# An antibody against PriB, edit by edit

PriB is a replication restart protein, here from Neisseria meningitidis serogroup C. The site our antibody Fv addresses lies mostly on its strands, with help from nearby loops and a helix. All structures and outcomes below come from computation, not experiment.

The PriB sequence: MGFNNLVSLAALIEKVFPIRYTPAGISVLDIILKHESWQKENGQQCFVQLEIPARILGRQAEEWQYRQGVYVHVEGFLAQKSRRSLMPMLRIQNIKEYKG

The starting Fv: VH: EVQLVESGGGLVQPGGSLRLSCAASGFTFSNFEMNWVRQAPGKGLEWVGEIKKKSNSYTTHYAESVKGRFTISRDDSKNSLYLQMNSLKTEDTAVYYCARLQDVDKDDSDKDGYGIPWGQGTTVTVSS VL: DIVMTQTPLSLSVTPGQPASISCKSSQSRYASILDAYLNWVLQKPGQSPQRLIYEASNRDSGVPDRFSGSGSGTDFTLKISRVEAEDVGVYYCMQTGGLPTFGQGTKLEIK

Modelled complex:
Amino acid sequence: MGFNNLVSLAALIEKVFPIRYTPAGISVLDIILKHESWQKENGQQCFVQLEIPARILGRQAEEWQYRQGVYVHVEGFLAQKSRRSLMPMLRIQNIKEYKG
Amino acid sequence: EVQLVESGGGLVQPGGSLRLSCAASGFTFSNFEMNWVRQAPGKGLEWVGEIKKKSNSYTTHYAESVKGRFTISRDDSKNSLYLQMNSLKTEDTAVYYCARLQDVDKDDSDKDGYGIPWGQGTTVTVSS
Amino acid sequence: DIVMTQTPLSLSVTPGQPASISCKSSQSRYASILDAYLNWVLQKPGQSPQRLIYEASNRDSGVPDRFSGSGSGTDFTLKISRVEAEDVGVYYCMQTGGLPTFGQGTKLEIK
Repeated sequence: MGFNNLVSLAALIEKVFPIRYTPAGISVLDIILKHESWQKENGQQCFVQLEIPARILGRQAEEWQYRQGVYVHVEGFLAQKSRRSLMPMLRIQNIKEYKG
Repeated sequence: EVQLVESGGGLVQPGGSLRLSCAASGFTFSNFEMNWVRQAPGKGLEWVGEIKKKSNSYTTHYAESVKGRFTISRDDSKNSLYLQMNSLKTEDTAVYYCARLQDVDKDDSDKDGYGIPWGQGTTVTVSS
Repeated sequence: DIVMTQTPLSLSVTPGQPASISCKSSQSRYASILDAYLNWVLQKPGQSPQRLIYEASNRDSGVPDRFSGSGSGTDFTLKISRVEAEDVGVYYCMQTGGLPTFGQGTKLEIK
């Protein structure tokens, strides 16, 4: 049991990278999510843009590998892309098509 | 422990055909995409093509230099990868390797798995 | 196709001296994740290729710690802190962020 780390994001699957495999044969899919929205910050409307790398494991990786250009809703947690990078990556737990 | 062994190379005339095989052992072959890579005499490495696993309908992709002439297939029950080469050209002369190229650690904190070997290669010579 | 450009193409090094090989990707879009798909491969004389570095900086099993990989964006470097006679061969960078492609290779020799 640790501290919470939960992100919910609506985004475009802007880029899908080729699927890869761990030594155990677990499928790994990296994507780039692009998010744009208007958010309220200190009482003001702000236009927010974000491109963030994300990773999907297992059966969902295989399911989503051909879905570039689809708008999605994702839930997951943030981690560093690697031990040697401060860049965040969204580790996706749930992904579904965004309906509007 | 992981082994990949290529076979089927030989001498063939331009326009001819040849079928290469790759026998895999030491890992669960059906869980992975497989690749062919070639090396012309005195030259660098050139990717030839890939075949995905069964859950991805065995989809294939090829380098432009071989598209339409080469066909990759696999038989998971025999742990075997194949390369059918048709309409061979002199520029197809090379050592052909089978390889796993699409490997990754799950979360960058895992210990290294087994090394991912390339096979020893099989030589294809296309000359008149 | 993503073009990987290596420099230098040939390198002659006295044993014990450092060596450095550069690799540059033609893929500029989404460069922030390209390191995840960058590999270094060594082909020793008369042998099959073998992977040294994956994900730009991770040493494969059994690779000595004198080998290190670094880089981000489109620019990547392989360094050997102290070259040994067994390090002779041709070094390739290879990317799998699209259809796999290799650099031209860098031949390392001992002088």

Numbering runs sequentially along each chain. Antibody residues carry VH or VL, and residues without a chain label are PriB's. At the start, VH gathers around Y21 and reaches E62 and R83, while VL covers F17 and I32 and the charged residues around them.

## CDR-L1 and the third CDRs

Do VL Y30->N and VL D35->Q together raise binding? They don't; predicted binding falls sharply. In CDR-L1, the tyrosine hydrogen-bonds to E14 and lies against K15 and I32, while the aspartate pairs with K81. With both replaced, the Fv cannot be placed reliably, and this variant cannot tell us which loss matters more.

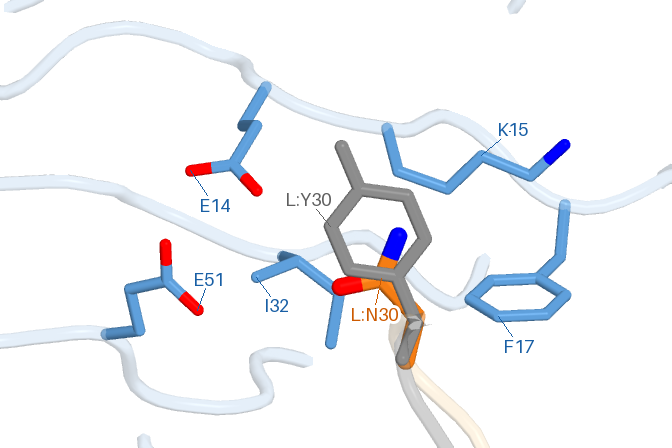
VL Y30->N near E14, K15 and I32, with the old side chain gray, the new one orange and PriB's residues blue. Only one of the repeated predictions is pictured each time, with dashes for its possible hydrogen bonds; the text counts only contacts that most of the models share.

Is VH D108->E harmful or helpful? Neither, by the prediction. The CDR-H3 aspartate touches S82 and holds R83 through hydrogen bonds involving backbone. The longer glutamate forms a salt bridge with R83, but exposed ion pairs compete with water, which may limit the benefit. The starting design stays.

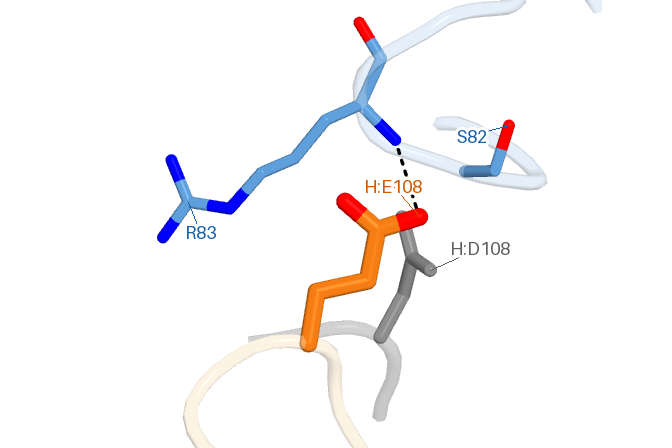
VH D108->E beside S82 and R83.

Can I order VH K106->N with VL G98->W without losing binding? Yes, binding is expected to hold steady. The asparagine gives up the lysine's contact with T22 and hydrogen-bonds to R55 and R91, while the CDR-L3 tryptophan reaches K15 and F17. Contacts with S82 and M87 disappear elsewhere, perhaps cancelling the gains. Neither edit is kept.

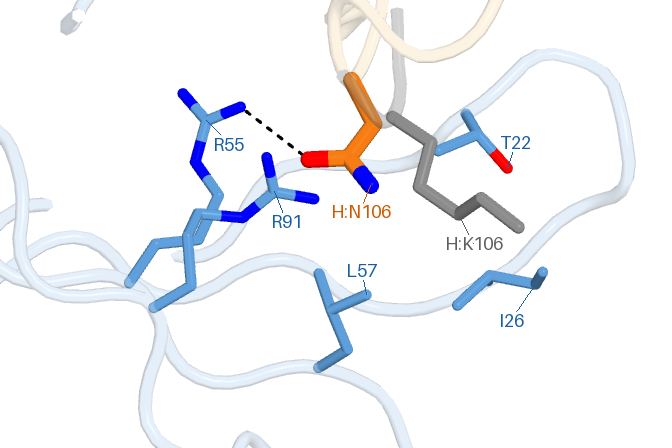
VH K106->N among T22, R55, L57 and R91.

Does VL G98->I raise binding? It doesn't; it lowers it in the model. The glycine grazes P18, and the isoleucine only brushes K15 and F17. The Fv shifts, taking VH F32 off Y21 and G25. Since tryptophan is tolerated in the previous variant, branching near the backbone seems a likelier problem than size.

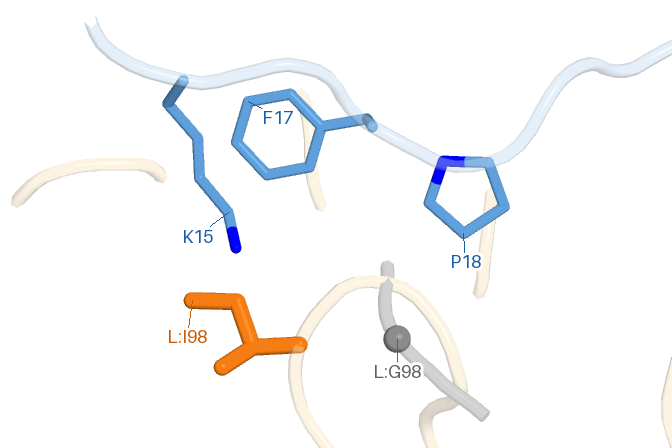
VL G98->I near K15, F17 and P18.

Is VL D35->Q alone harmful or helpful? Very harmful, the prediction says. A neutral amide cannot replace the aspartate's salt bridge with K81, and no dependable binding pose emerges. That suggests this charge pair is an anchor, and its loss could suffice to explain the first variant.

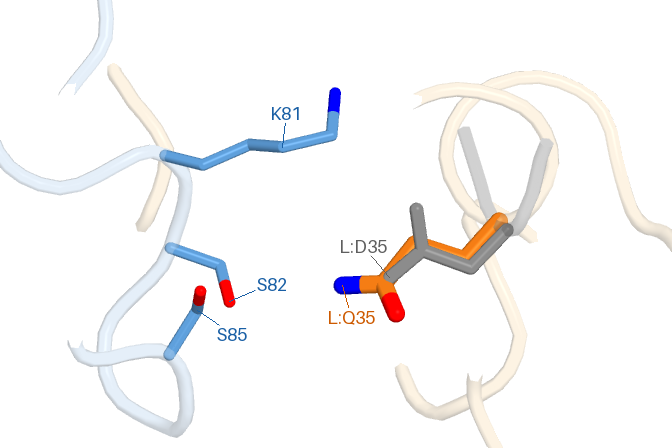
VL D35->Q beside K81 and S82.

Can I order VH K106->P, VH D108->E and VL S32->F without losing binding? Yes, binding is predicted to improve. The proline rests on T22 and R55, giving up the lysine's L57 contact, and the glutamate pairs with R83 and R84. Where the serine meets only M87, the phenylalanine also covers I32 and P53, a nonpolar surface well suited to a ring. The credit cannot be divided, and all three edits enter the best design so far.

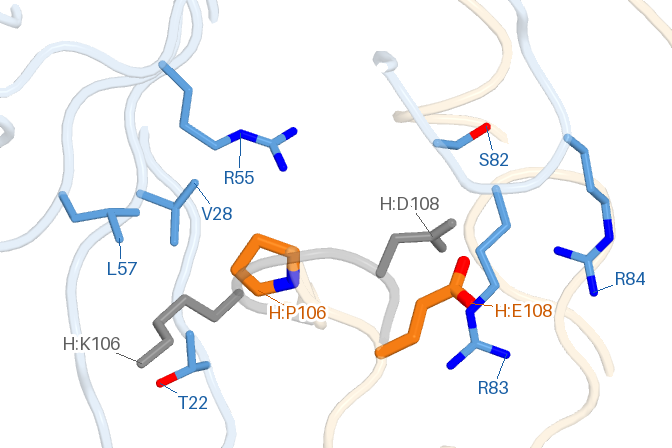
VH K106->P and VH D108->E with T22, R55, R83 and R84.

## CDR-H2 and its surroundings

Do VH K52->S, VH V104->M and VH P106->E raise binding? Probably not; the prediction leans toward a drop. The serine loses the lysine's faint contacts with I19, Q65 and Y66. The methionine preserves the valine's backbone hydrogen bond to Y21, while the glutamate leaves R55 for P23. Losing proline's rigidity may cost something, though nothing isolates that effect.

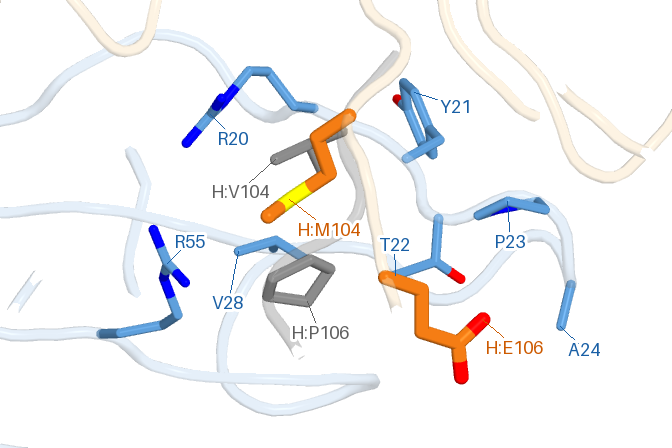
VH V104->M and VH P106->E near Y21, T22, P23 and R55.

Is VH K53->Y with VL N58->Y harmful or helpful? Severely harmful, as modelled. The lysine lies against Y21 and pairs with E62, and the asparagine hydrogen-bonds to R84. The variant has no trustworthy pose to inspect, so lost charge and added bulk both remain possible causes.

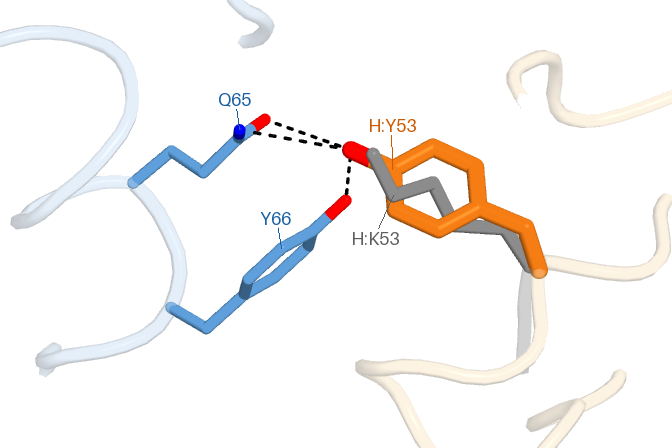
VH K53->Y near Q65 and Y66, with the old binder laid onto the new pose.

## The VL face, from F17 to R84

Can I order VL G97->A without losing binding? Yes, predicted binding improves slightly. The CDR-L3 glycine hardly reaches F17 and P18, whereas alanine's methyl group settles against the F17 ring. That small nonpolar contact plausibly helps, although polar contacts also change elsewhere. The edit joins the best design so far.

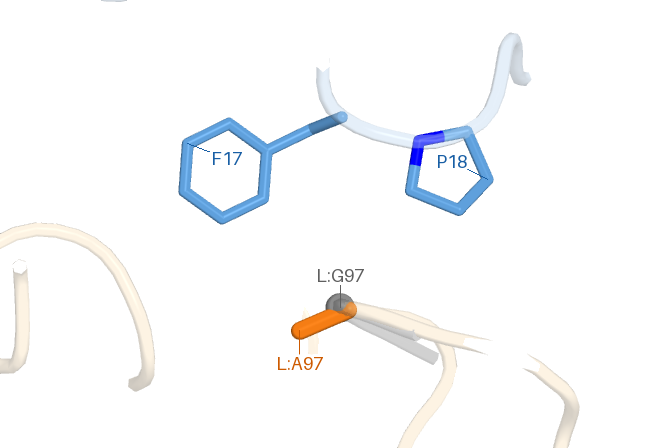
VL G97->A beside F17 and P18.

Do VH D103->E, VL F32->S and VL D60->Y raise binding? They don't; computed binding is flat. Either acid at VH 103 only skims R20 and Y21, and VL 60 makes no lasting contact. The serine loses the ring's contacts with I32 and P53, but its backbone hydrogen-bonds to K81 and VH E108 gains hydrogen bonds with R83, which may compensate. None is carried forward.

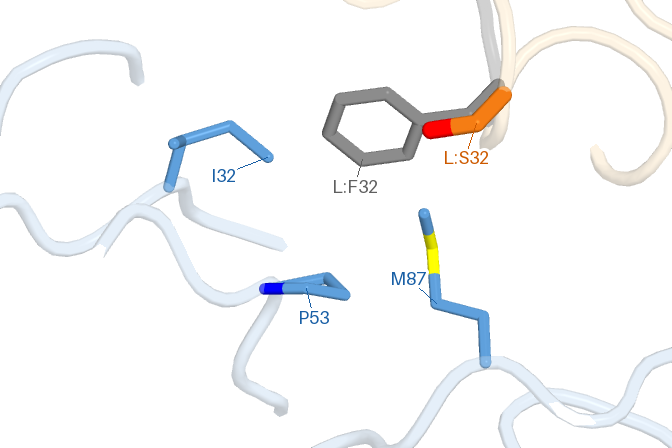
VL F32->S near I32, P53 and M87.

Is VL I33->M harmful or helpful? Neither, the model suggests. The flexible methionine retains the isoleucine's contacts with F17 and D30 and extends to I32, P53, K81 and M89. Meanwhile VH V104 stops packing against Y21 and VL R29 loses its salt bridge with E14, possibly offsetting the wider reach. The isoleucine stays.

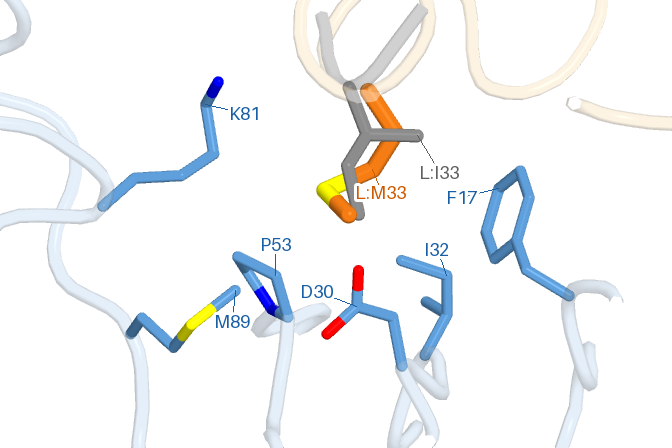
VL I33->M among F17, D30, I32, P53, K81 and M89.

Can I order VL F32->L without losing binding? No, binding is expected to drop. Leucine keeps M87 but loses the ring's hold on I32 and P53. Serine loses those too in a variant that holds level, so the difference may be that leucine brings no compensating hydrogen bond to K81.

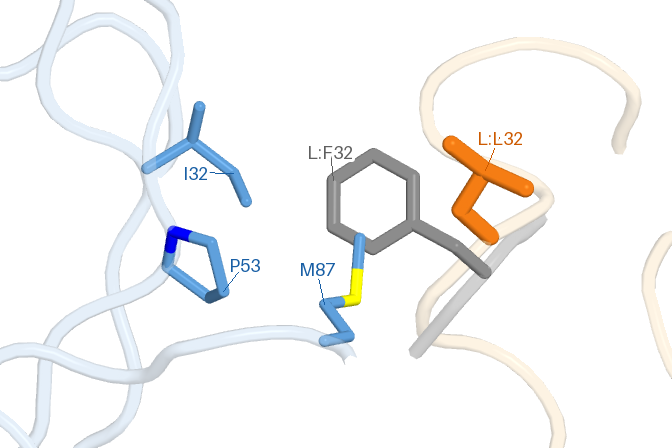
VL F32->L beside I32, P53 and M87.

Does VL S57->D raise binding? It doesn't; the prediction is about level. In CDR-L2, a hydrogen bond to R84 becomes a salt bridge. The added attraction may be spent on stripping water from the charges, and VL F32 also slips off P53. The serine stays.

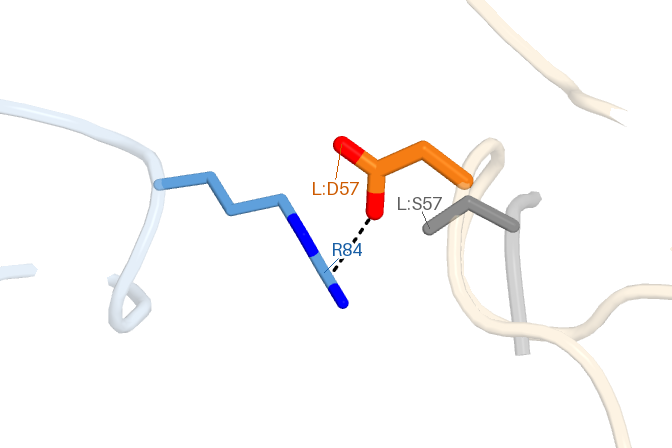
VL S57->D facing R84.

## CDR-H3 and the neighboring loops

Are VH K52->H, VH D103->E and VL Y37->W harmful or helpful? Very harmful together, by the prediction. The histidine engages I19 and Y21, and the glutamate remains peripheral. The tryptophan keeps R20 but loses the tyrosine's F17 contact and hydrogen bond to D30, while VH F32 and VH E33 lose contacts with Y21. Disturbing both chains' central contacts probably explains the fall, though no single edit can be blamed.

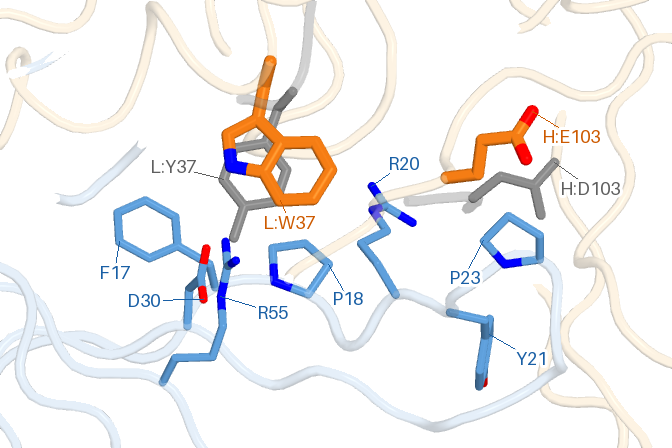
VL Y37->W and VH D103->E with F17, R20, Y21 and D30.

Can I order VH D107->S, VH E108->D and VL I33->M without losing binding? No, modelled binding drops. The methionine again reaches I32 and P53, but the serine loses a light touch on R83, and the shorter acid at VH 108 loses the salt bridge with R84. Since the methionine alone is neutral, the loosened CDR-H3 is the likelier cause.

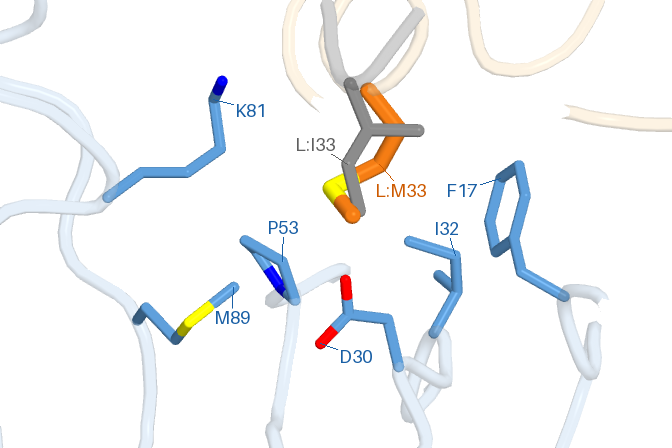
VL I33->M near F17, D30, I32 and P53.

Do VH D103->E and VH E108->D raise binding? They don't; they lower it in the model. VH 103 remains marginal, VH 108 again lets go of R84, and the Fv shifts, weakening CDR-H1's hold on Y21. Glutamate's reach at VH 108 seems useful in this setting, even though the two acids perform alike in the starting design.

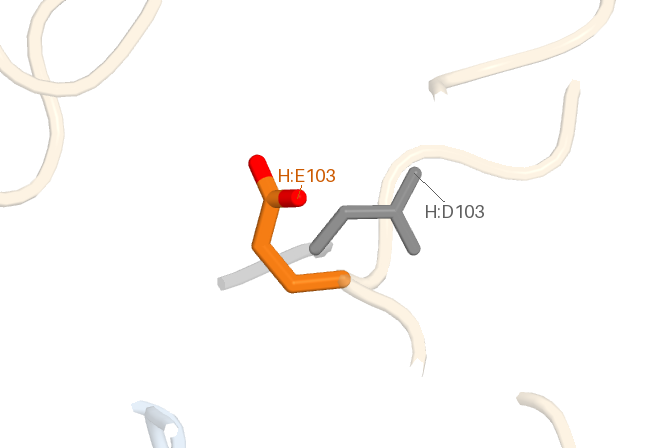
VH D103->E, with the old binder laid onto the new pose and no PriB residue close enough to draw.

Is VH D107->F with VL I33->M harmful or helpful? Helpful, the prediction says. An aspartate that scarcely meets R83 becomes a ring resting on nonpolar L57. The methionine adds I32, P53 and K81 to the isoleucine's contacts, and VH E108 gains hydrogen bonds with R83. As the methionine alone changes little, the phenylalanine probably supplies the gain, by itself or in partnership. Both enter the best design so far.

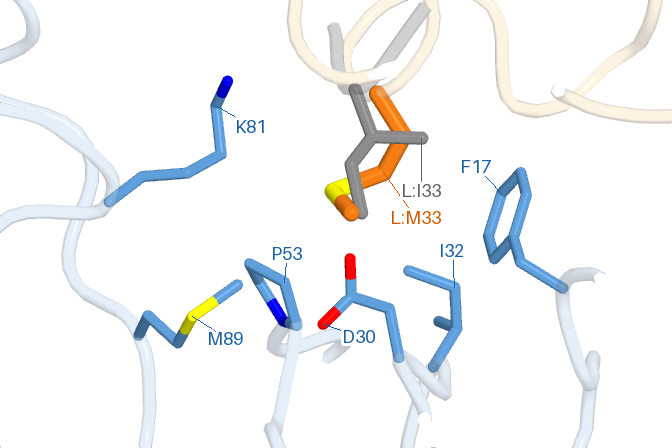
VL I33->M with F17, I32, P53 and K81.

Can I order VH K53->L, VH D103->W and VL R29->K without losing binding? Yes, predicted binding holds steady. The leucine keeps Y21 but forfeits the salt bridge with E62, and the new VL lysine drops the arginine's pairing with E14. The tryptophan, replacing a marginal aspartate, meets P23, as does VH N31, which may balance the losses. These edits are not kept.

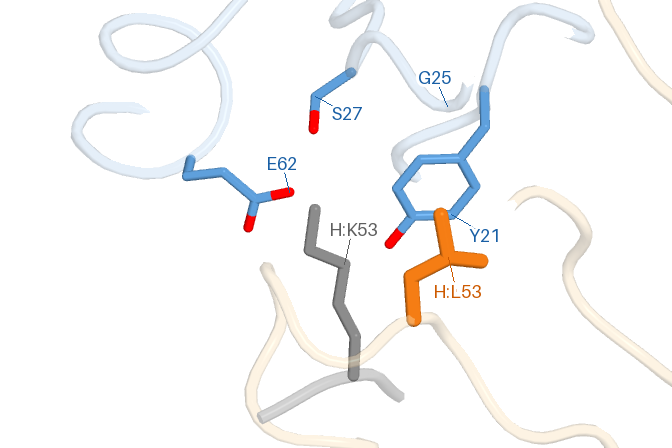
VH K53->L near Y21 and E62.

## The whole interface

The best design overall carries VH K106->P, VH D107->F, VH D108->E, VL S32->F, VL I33->M and VL G97->A. Its interface is modelled with confidence, and its predicted binding is far better than the start's.

Its sequence: VH: EVQLVESGGGLVQPGGSLRLSCAASGFTFSNFEMNWVRQAPGKGLEWVGEIKKKSNSYTTHYAESVKGRFTISRDDSKNSLYLQMNSLKTEDTAVYYCARLQDVDPFESDKDGYGIPWGQGTTVTVSS VL: DIVMTQTPLSLSVTPGQPASISCKSSQSRYAFMLDAYLNWVLQKPGQSPQRLIYEASNRDSGVPDRFSGSGSGTDFTLKISRVEAEDVGVYYCMQTAGLPTFGQGTKLEIK

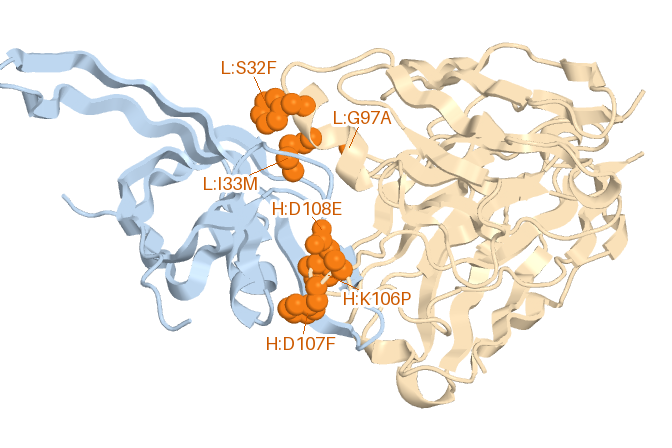
The whole final complex, with PriB pale blue, the Fv pale orange and side chains that differ from the start as orange spheres.

What does PriB want from a binder? The predictions favor an intact core, with VH Q102 and VH V104 bonding to Y21's backbone and VH F32 and VH E33 against that same residue. They favor an acid at VL 35 facing K81 and, less directly, tyrosine at VL 37 hydrogen-bonding to D30.

Around that core, they favor nonpolar side chains that fit: phenylalanine at VH 107 on L57, phenylalanine at VL 32 across I32, P53 and M87, and a small alanine at VL 97 on F17. Proline at VH 106 and methionine at VL 33 belong to favorable combinations, as does a glutamate at VH 108 that can reach R83 or R84.

They argue against neutralizing VL D35, placing isoleucine at VL 98 or leucine at VL 32, and the combinations that shorten VH E108, enlarge VL Y37 or put tyrosines at VH 53 and VL 58. An extra salt bridge or a wider patch of contact often leaves predicted binding unchanged, so judge each edit by what happens across the whole interface.